# Substitutions in a minibinder against a Sulfolobaceae AAA family ATPase

The target is an AAA family ATPase from Sulfolobaceae, possibly a single domain of it.

Target sequence: MKISDFVFEKGSVVSLYGVAGSGKTNIILQVINEITPSLYISTEGVSYQARVEGIRWKKDVYFANTNNIFELVSIIIKATKLNLKLISVDTINRFYRESRKVKDLEYPILMLLALSRESNVKVLLSWEVAGNNRVSGEKFMRKISEDILRVTKNYIIGNLRVCKFKISSNGVEGCL

Starting binder sequence: MTVNQKLYAFEVKLAFYQGNFDREYLASKIDLTPKELEEFERVYDEVLAEYDREYGPEARYRR

Predicted complex (target, then binder):
Amino acid sequence: MKISDFVFEKGSVVSLYGVAGSGKTNIILQVINEITPSLYISTEGVSYQARVEGIRWKKDVYFANTNNIFELVSIIIKATKLNLKLISVDTINRFYRESRKVKDLEYPILMLLALSRESNVKVLLSWEVAGNNRVSGEKFMRKISEDILRVTKNYIIGNLRVCKFKISSNGVEGCL
Amino acid sequence: MTVNQKLYAFEVKLAFYQGNFDREYLASKIDLTPKELEEFERVYDEVLAEYDREYGPEARYRR
């Protein structure tokens, strides 16, 4: 079973959560290479780029960075021109965590839901957790997600299902 | 409303929530063709009218 098959088994709007270093970014980068055309949007700066350079990418995989909420919504609008099958945001709650303004979480998500429902686009969101292992914006994550997966060092954990994975130089091996 | 019109409306509403009413700036961020710009301008005017009805036309000048 491919990682993308596991991730989207139960829905088209899926949330990943887990602590920094758990492998969320590696999982997302694997999935956007399995379902194309796809767009990866980083809200966490350019740290993902080291992983990007080591992977053999399919055509039609697009990458964008954003440093603020307004850039994020602008990228989502521009994405409508790409005929995407998958949009991913890593992480969707970064700007909400910084601003504490609910609309900085709510509005980009509502835009992505509109795309998913009306243009048949899969949506993969990652959520950063606080030091107490709680998701900033957890109530909203649970309200809007069709599935929610916890990423740990070696496992993606869903409701009554698990995917074992291993990070390698060429991507992610799984589900093992 | 089309998906594009819905997305334009969310961008404009978010900008107004942040106190930014600069129509030309908002349009410039999203690489619009002339036809898309026409559509964006209509959505902008609709959202602005809704904002003015809700908060009164003076509200956008108070800071």
């Amino acid at each position: 079973m491919k990682i993308s098959d596991f991730v989207f088994e139960k829905g088209s709007v899926v949330s990943l959560y887990g602590v920094a270093g758990s492998g969320k970014t590696n999982i997302i980068l694997q999935v956007i290479n399995e379902i194309t055309p796809s767009l990866y949007i980083s809200t966490e700066g350019v740290s993902y780029q080291a992983r990007v350079e080591g992977i053999r990418w399919k055509k039609d995989v697009y990458f964008a960075n954003t440093n603020n909420i307004f850039e994020l919504v602008s990228i989502i609008i521009k994405a409508t021109k790409l005929n995407l099958k998958l949009i991913s945001v890593d992480t969707i709650n970064r700007f909400y965590r910084e601003s504490r303004k609910v609309k900085d979480l709510e509005y980009p998500i509502l835009m992505l839901l509109a795309l998913s429902r009306e243009s048949n686009v899969k949506v993969l969101l990652s959520w950063e957790v606080a030091g107490n292992n709680r998701v900033s914006g957890e109530k909203f994550m649970r309200k809007i997600s069709e599935d929610i997966l916890r990423v740990t060092k070696n496992y993606i954990i869903g409701n009554l299902r698990v995917c074992k994975f291993k990070i390698s130089s060429n991507g992610v091996e799984g589900c093992l | 409303m089309t998906v594009n019109q819905k997305l334009y409306a969310f961008e404009v509403k978010l900008a107004f929530y942040q106190g930014n009413f600069d129509r030309e700036y908002l349009a410039s961020k999203i690489d619009l063709t002339p036809k898309e710009l026409e559509e964006f301008e209509r959505v902008y005017d609709e959202v602005l009218a809704e904002y003015d009805r809700e908060y009164g036309p003076e509200a956008r000048y108070r800071r």

All structures and outcomes here are computed rather than measured, so read each effect on binding as a prediction.

Round 1. The binder receives Asn4→Ser/Lys13→Phe in helix 1, where Asn4 hydrogen-bonds to target Thr80 and Lys13 rests against target Tyr107. The pair is predicted to hurt binding badly. The variant cannot be placed reliably on the target. Serine may be too short for the hydrogen bond, or phenylalanine may fit poorly where flexible lysine lay, but the two effects cannot be separated.

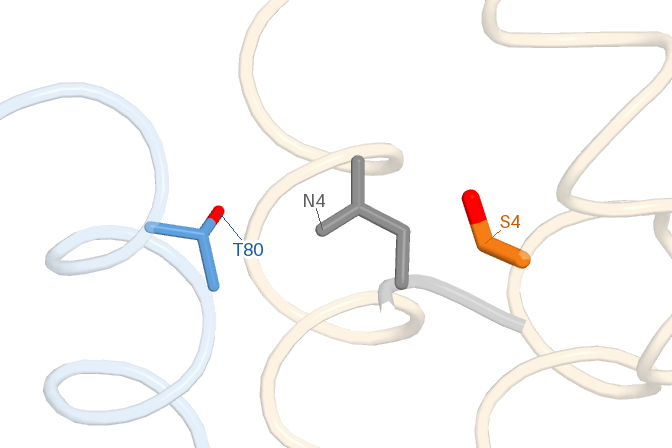
Asn4→Ser overlaid on the parent's pose near target Thr80, with the old side chain gray, the new one orange and the target blue. The close-ups each come from a single predicted structure, whose polar contacts are dashed; the text goes by what most predictions agree on, which may be fewer bonds.

Round 2. Phe10→Met/Tyr25→Phe changes a helix 1 ring that touches target Tyr107, Leu110 and Met111, plus a helix 2 residue with no lasting target contact. This variant's predicted binding is on par with that of the parent sequence, which remains the starting design. Met10 reaches the same residues and Phe25 stays out of contact, while binder Leu14 loses target Ile69. The patch apparently accepts a nonaromatic hydrophobic side chain.

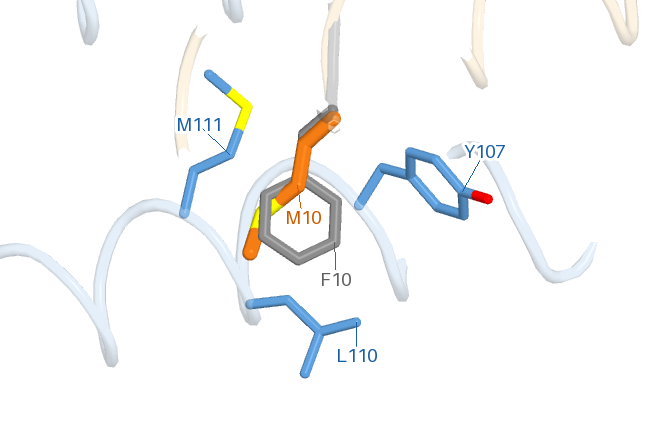
Phe10→Met with target Tyr107, Leu110 and Met111.

Round 3. Met1→His/Gln18→Ile alters the binder's first residue, which has no steady partner, and a helix 1 glutamine that grazes target Ile69 and Asp104. Binding-wise, the variant is predicted to be severely impaired. No dependable bound structure emerges. Isoleucine might be unwelcome beside the charged aspartate, though such light contacts hardly explain the loss.

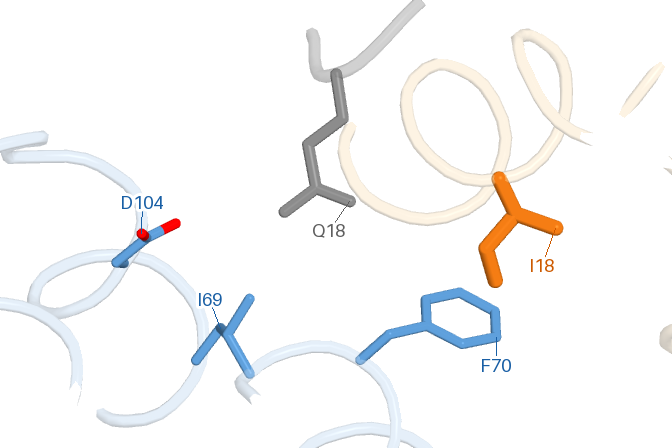
Gln18→Ile overlaid on the parent's pose, with target Ile69, Phe70 and Asp104.

Round 4. Met1→Gln/Lys13→Gly changes the binder's first residue again and removes the side chain lying against target Tyr107. In the model, this combination strongly disfavors binding, and the binder's position becomes uncertain. Glycine could both forfeit the tyrosine contact and loosen helix 1, although Lys13 is never replaced alone.

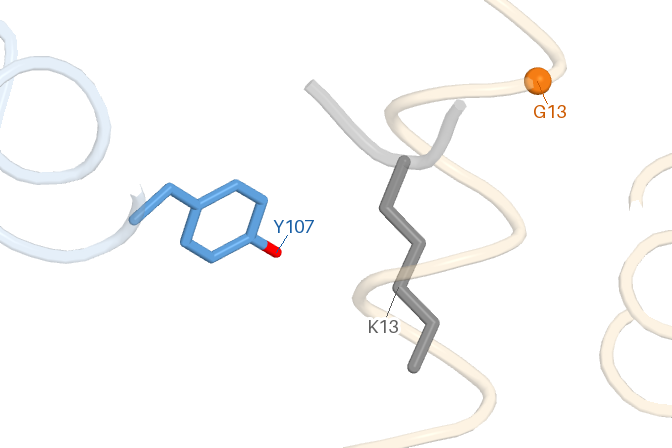
Lys13→Gly superimposed on the parent's pose beside target Tyr107.

Round 5. Phe10→Leu/Arg42→Glu replaces the ring facing target Tyr107, Leu110 and Met111 and reverses a helix 3 charge outside the interface. The pair is predicted to help binding, and the variant becomes the parent sequence. Leu10 keeps the same partners and Glu42 finds none, while binder Glu11 loses target Val73 and binder Leu14 loses target Ile69. Compact, helix-friendly leucine may suit this patch better, but the charge reversal could also contribute.

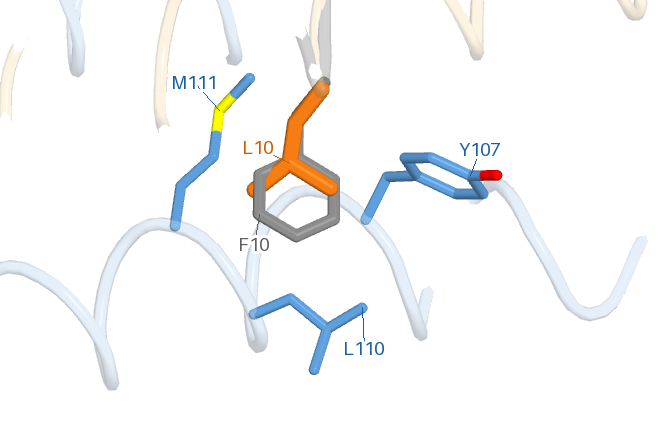
Phe10→Leu with target Tyr107, Leu110 and Met111.

Round 6. Ala9→Lys adds a charge at a helix 1 position with no steady target contact. This variant's computed binding is weaker than that of the parent sequence, so it is set aside. Lys9 does not engage the target either, leaving the loss unexplained by contacts.

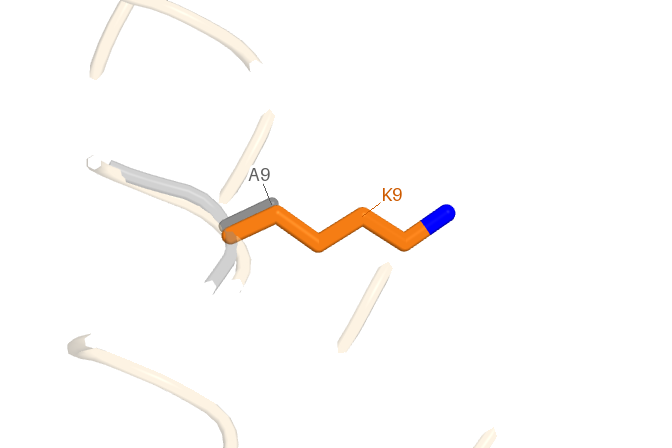
Ala9→Lys, with no target residue close enough to draw.

Round 7. Glu36→Ile replaces the helix 3 glutamate that forms a salt bridge with target Lys81. In terms of predicted binding, the variant is greatly impaired, and it has no trustworthy placement. The likely reason is that isoleucine offers the lysine neither an opposite charge nor a side-chain hydrogen bond.

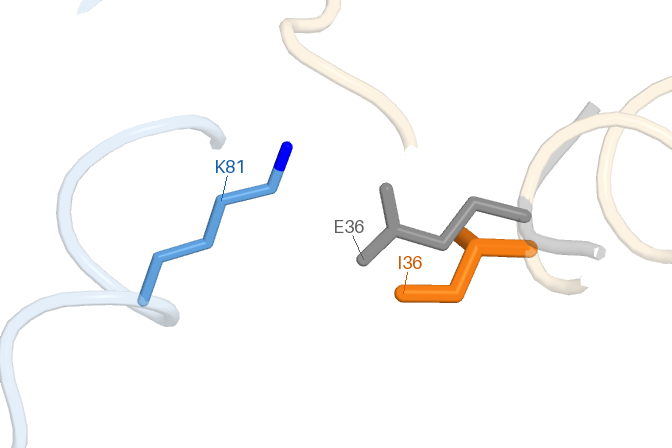
Glu36→Ile overlaid on the parent's pose beside target Lys81.

Round 8. Tyr17→Ser/Arg23→Lys shrinks a helix 1 residue touching target Lys103 and swaps a helix 2 residue that has no stable target contact. Together they favor binding in the model, and both enter the parent sequence. Ser17 still touches target Lys103, and Lys23 remains unengaged. A large ring seems unnecessary at position 17, but the contacts do not reveal which substitution helps or why.

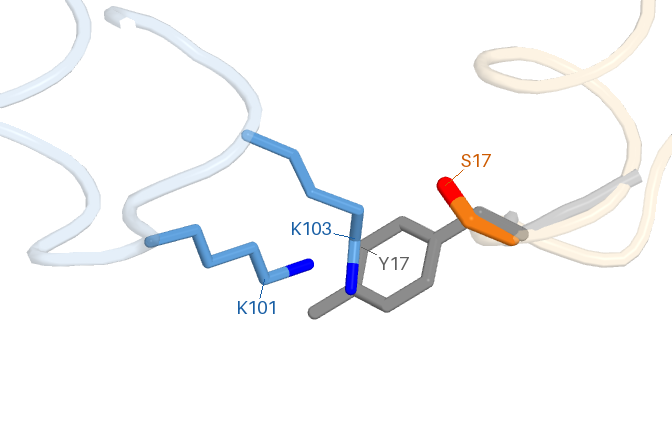
Tyr17→Ser with target Lys101 and Lys103.

Round 9. Next is Leu10→Met/Asp31→Gly. In the current parent sequence, Leu10 contacts target Leu110 and Met111, and loop residue Asp31 makes a backbone hydrogen bond to target Lys81. The pair is expected to hurt binding severely. No reliable complex is obtained. Since methionine is tolerated in round 2, suspicion falls on glycine making the loop too flexible, although giving up leucine may also cost something.

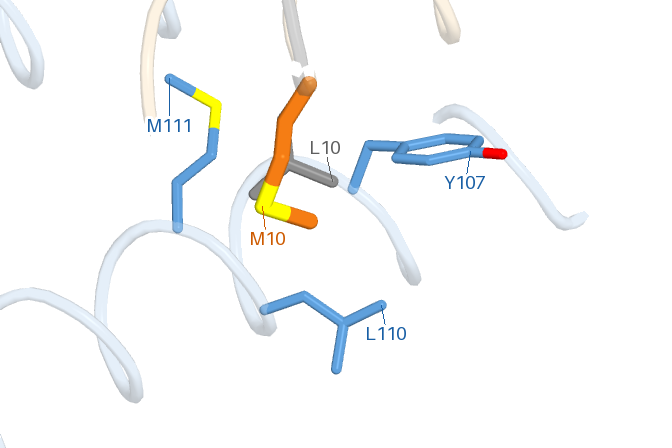
Leu10→Met with target Tyr107, Leu110 and Met111.

Round 10. Ala15→Gln/Glu36→Asp enlarges a helix 1 residue against target Phe70 and shortens the acid paired with target Lys81. This variant's modelled binding is far weaker than that of the parent sequence. Both contacts survive, yet binder Asp31 loses its backbone hydrogen bond to target Lys81. The shorter acid may draw the lysine away from the loop, or glutamine may nudge the binder aside. Keeping the salt bridge is evidently not enough.

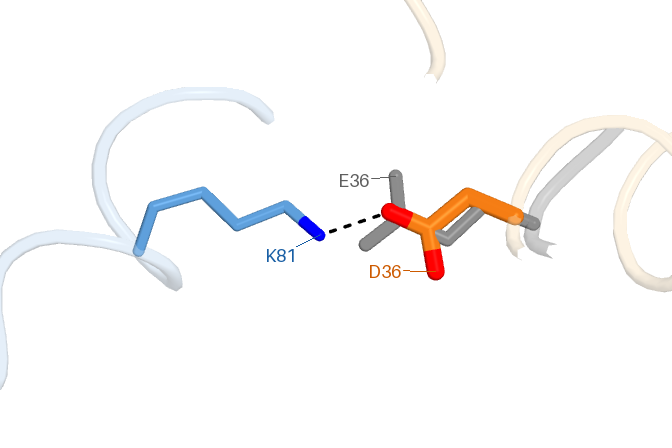
Glu36→Asp with target Lys81.

Round 11. Leu10→Pro/Lys23→Arg replaces the leucine against target Leu110 and Met111 and restores the original arginine at a noncontacting position. As for binding, the variant is predicted to be heavily impaired, with no settled arrangement on the target. Proline is the likelier cause, because it lacks the backbone NH needed in the middle of a helix.

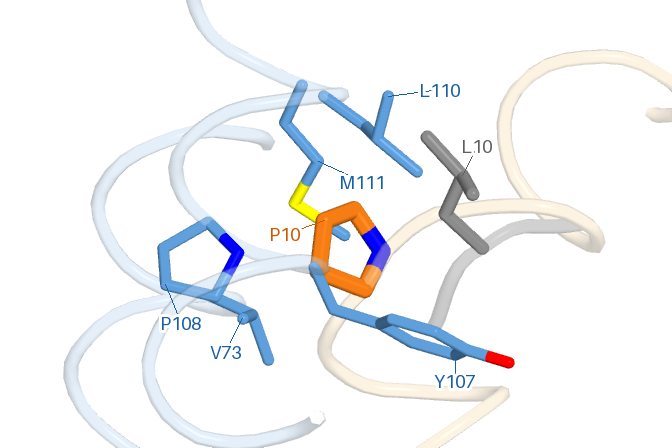
Leu10→Pro overlaid on the parent's pose, with target residues including Tyr107, Leu110 and Met111.

Round 12. Ala15→Gly removes the binder methyl group that meets target Phe70. This interface substitution has a neutral predicted influence on binding and is not kept. Gly15 only brushes the ring, while binder Leu14 regains target Ile69, so the loss and gain may offset each other.

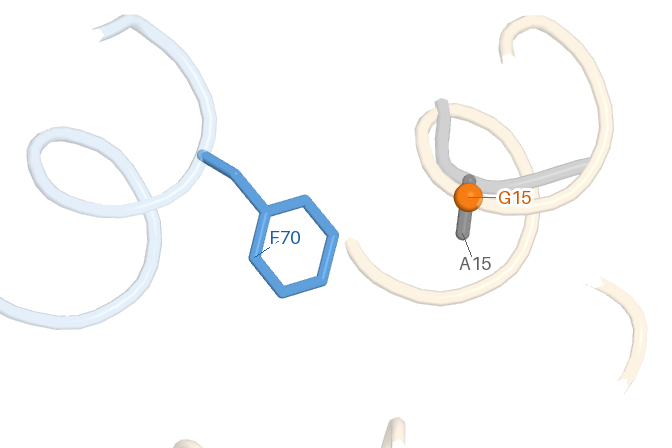
Ala15→Gly with target Phe70.

Round 13. Leu10→Pro/Tyr61→Arg changes the leucine touching target Leu110 and Met111, along with a helix 4 tyrosine that has no regular target partner. The pair is computed to hurt binding greatly, and again no bound position can be trusted. The same result with a different companion strengthens the inference that proline disrupts helix 1.

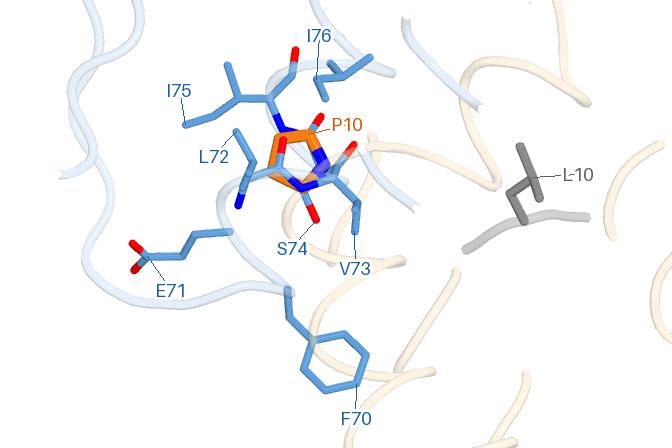
Leu10→Pro superimposed on the parent's pose, with target residues Phe70 through Ile76.

Round 14. Asp31→Glu/Glu36→Gln alters both binder partners of target Lys81, which supply the backbone hydrogen bond and the salt bridge, respectively. Predicted binding for this variant is weaker than for the parent sequence. Glu31 preserves the hydrogen bond and adds contact with target Lys78, but neutral Gln36 scarcely reaches target Lys81. Losing the charge pair probably outweighs the added contact.

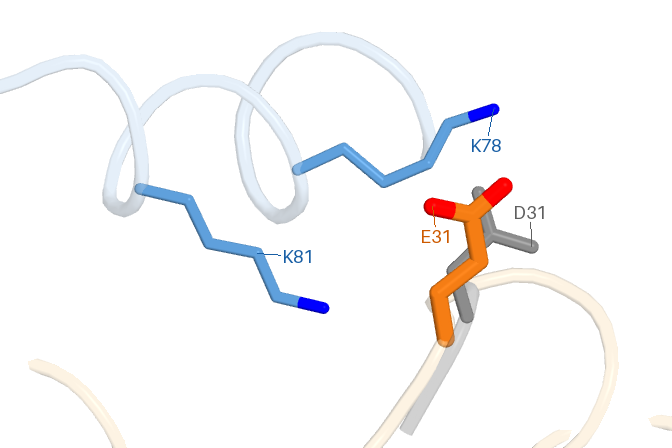
Asp31→Glu with target Lys78 and Lys81.

Round 15. Glu36→Lys reverses the binder's charge in the salt bridge to target Lys81. Binding-wise, the prediction is a drastically impaired variant, for which no convincing complex forms. Repulsion between the lysines is plausible, on top of the lost attraction also implicated in rounds 7 and 14.

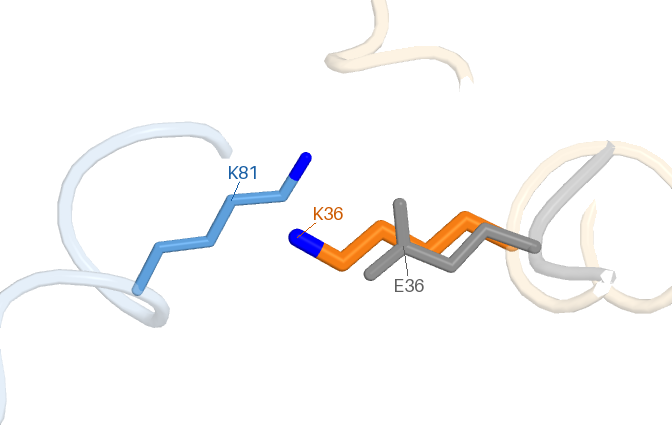
Glu36→Lys overlaid on the parent's pose beside target Lys81.

Round 16. Glu11→Tyr replaces a helix 1 glutamate that leans on target Ile77. This interface substitution is predicted to favor binding and joins the parent sequence. Tyr11 retains that contact and also reaches target Phe70, Val73 and Ser74. An aromatic ring probably covers this largely hydrophobic surface better than a carboxylate, which is costly to remove from water.

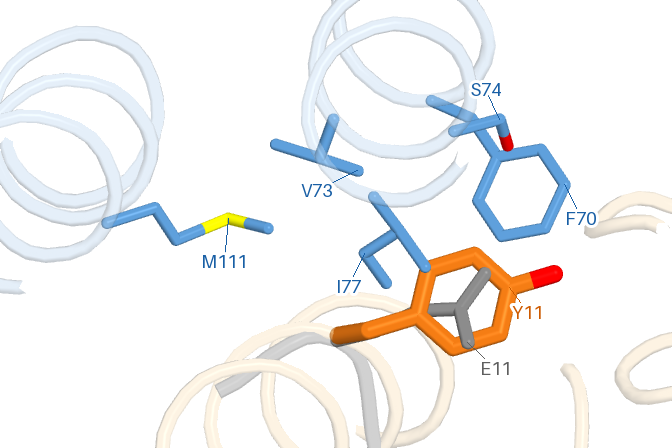
Glu11→Tyr with target Phe70, Val73, Ser74, Ile77 and Met111.

Round 17. Ala9→Lys is tried on the updated parent sequence, where Ala9 still has no steady target contact. It is predicted neither to help nor to hurt binding, and alanine stays. Lys9 again finds no partner. The difference from round 6 may reflect the changed background, but the contacts do not explain it.

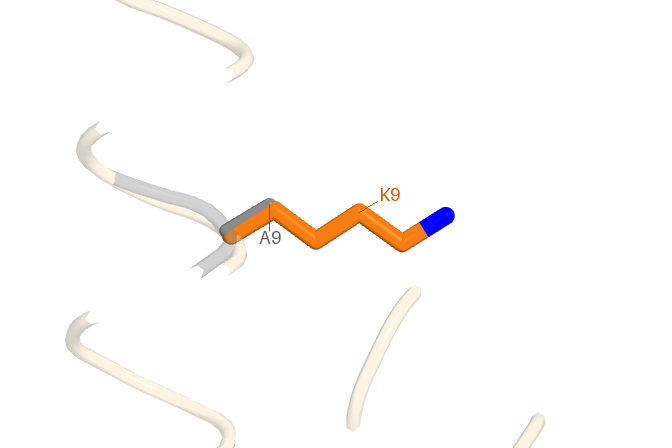
Ala9→Lys, with no target residue within drawing range.

The best design overall comes from round 16 and carries Phe10→Leu/Glu11→Tyr/Tyr17→Ser/Arg23→Lys/Arg42→Glu. Its predicted binding is far better than the starting design's, and its interface is modelled with confidence.

Final binder sequence: MTVNQKLYALYVKLAFSQGNFDKEYLASKIDLTPKELEEFEEVYDEVLAEYDREYGPEARYRR

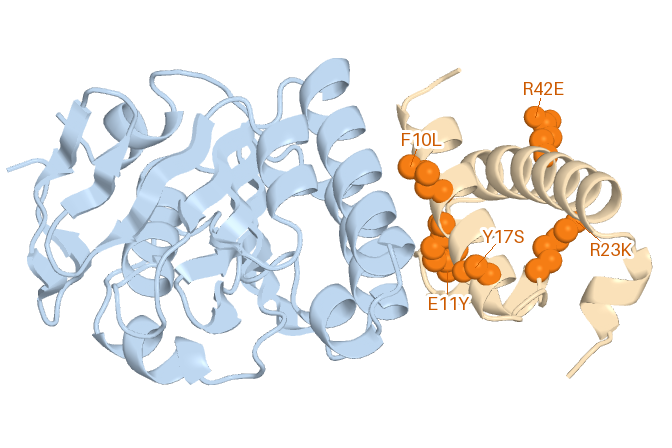
The whole final complex, with the target pale blue, the binder pale orange and side chains that differ from the start as orange spheres.

Against this target, the predictions favor an intact helix 1 with a mostly hydrophobic face. Binder Val3, Leu7 and Leu10 cover the target helix running from Tyr107 to Glu118, while binder Tyr8 and Tyr11 meet the stretch from target Phe70 to Ile77. Binder Leu14 spans the two, and binder Leu26, Lys29 and Ile30 add contacts along the latter. Tyrosine at position 11 is the only gain traced to a single substitution. Leucine at 10 and serine at 17 each arrive with a companion, so their credit is less certain.

Around that core, the predictions favor complementary polar groups. Binder Lys6 pairs with target Glu118, though it is never varied. Target Lys81 is best served by glutamate at binder position 36 together with the backbone hydrogen bond from position 31. The models argue against a neutral or positive residue at 36 and against proline at 10. More tentatively, since the evidence comes from paired substitutions, they also discourage glycine at 31, aspartate at 36 and replacing binder Lys13.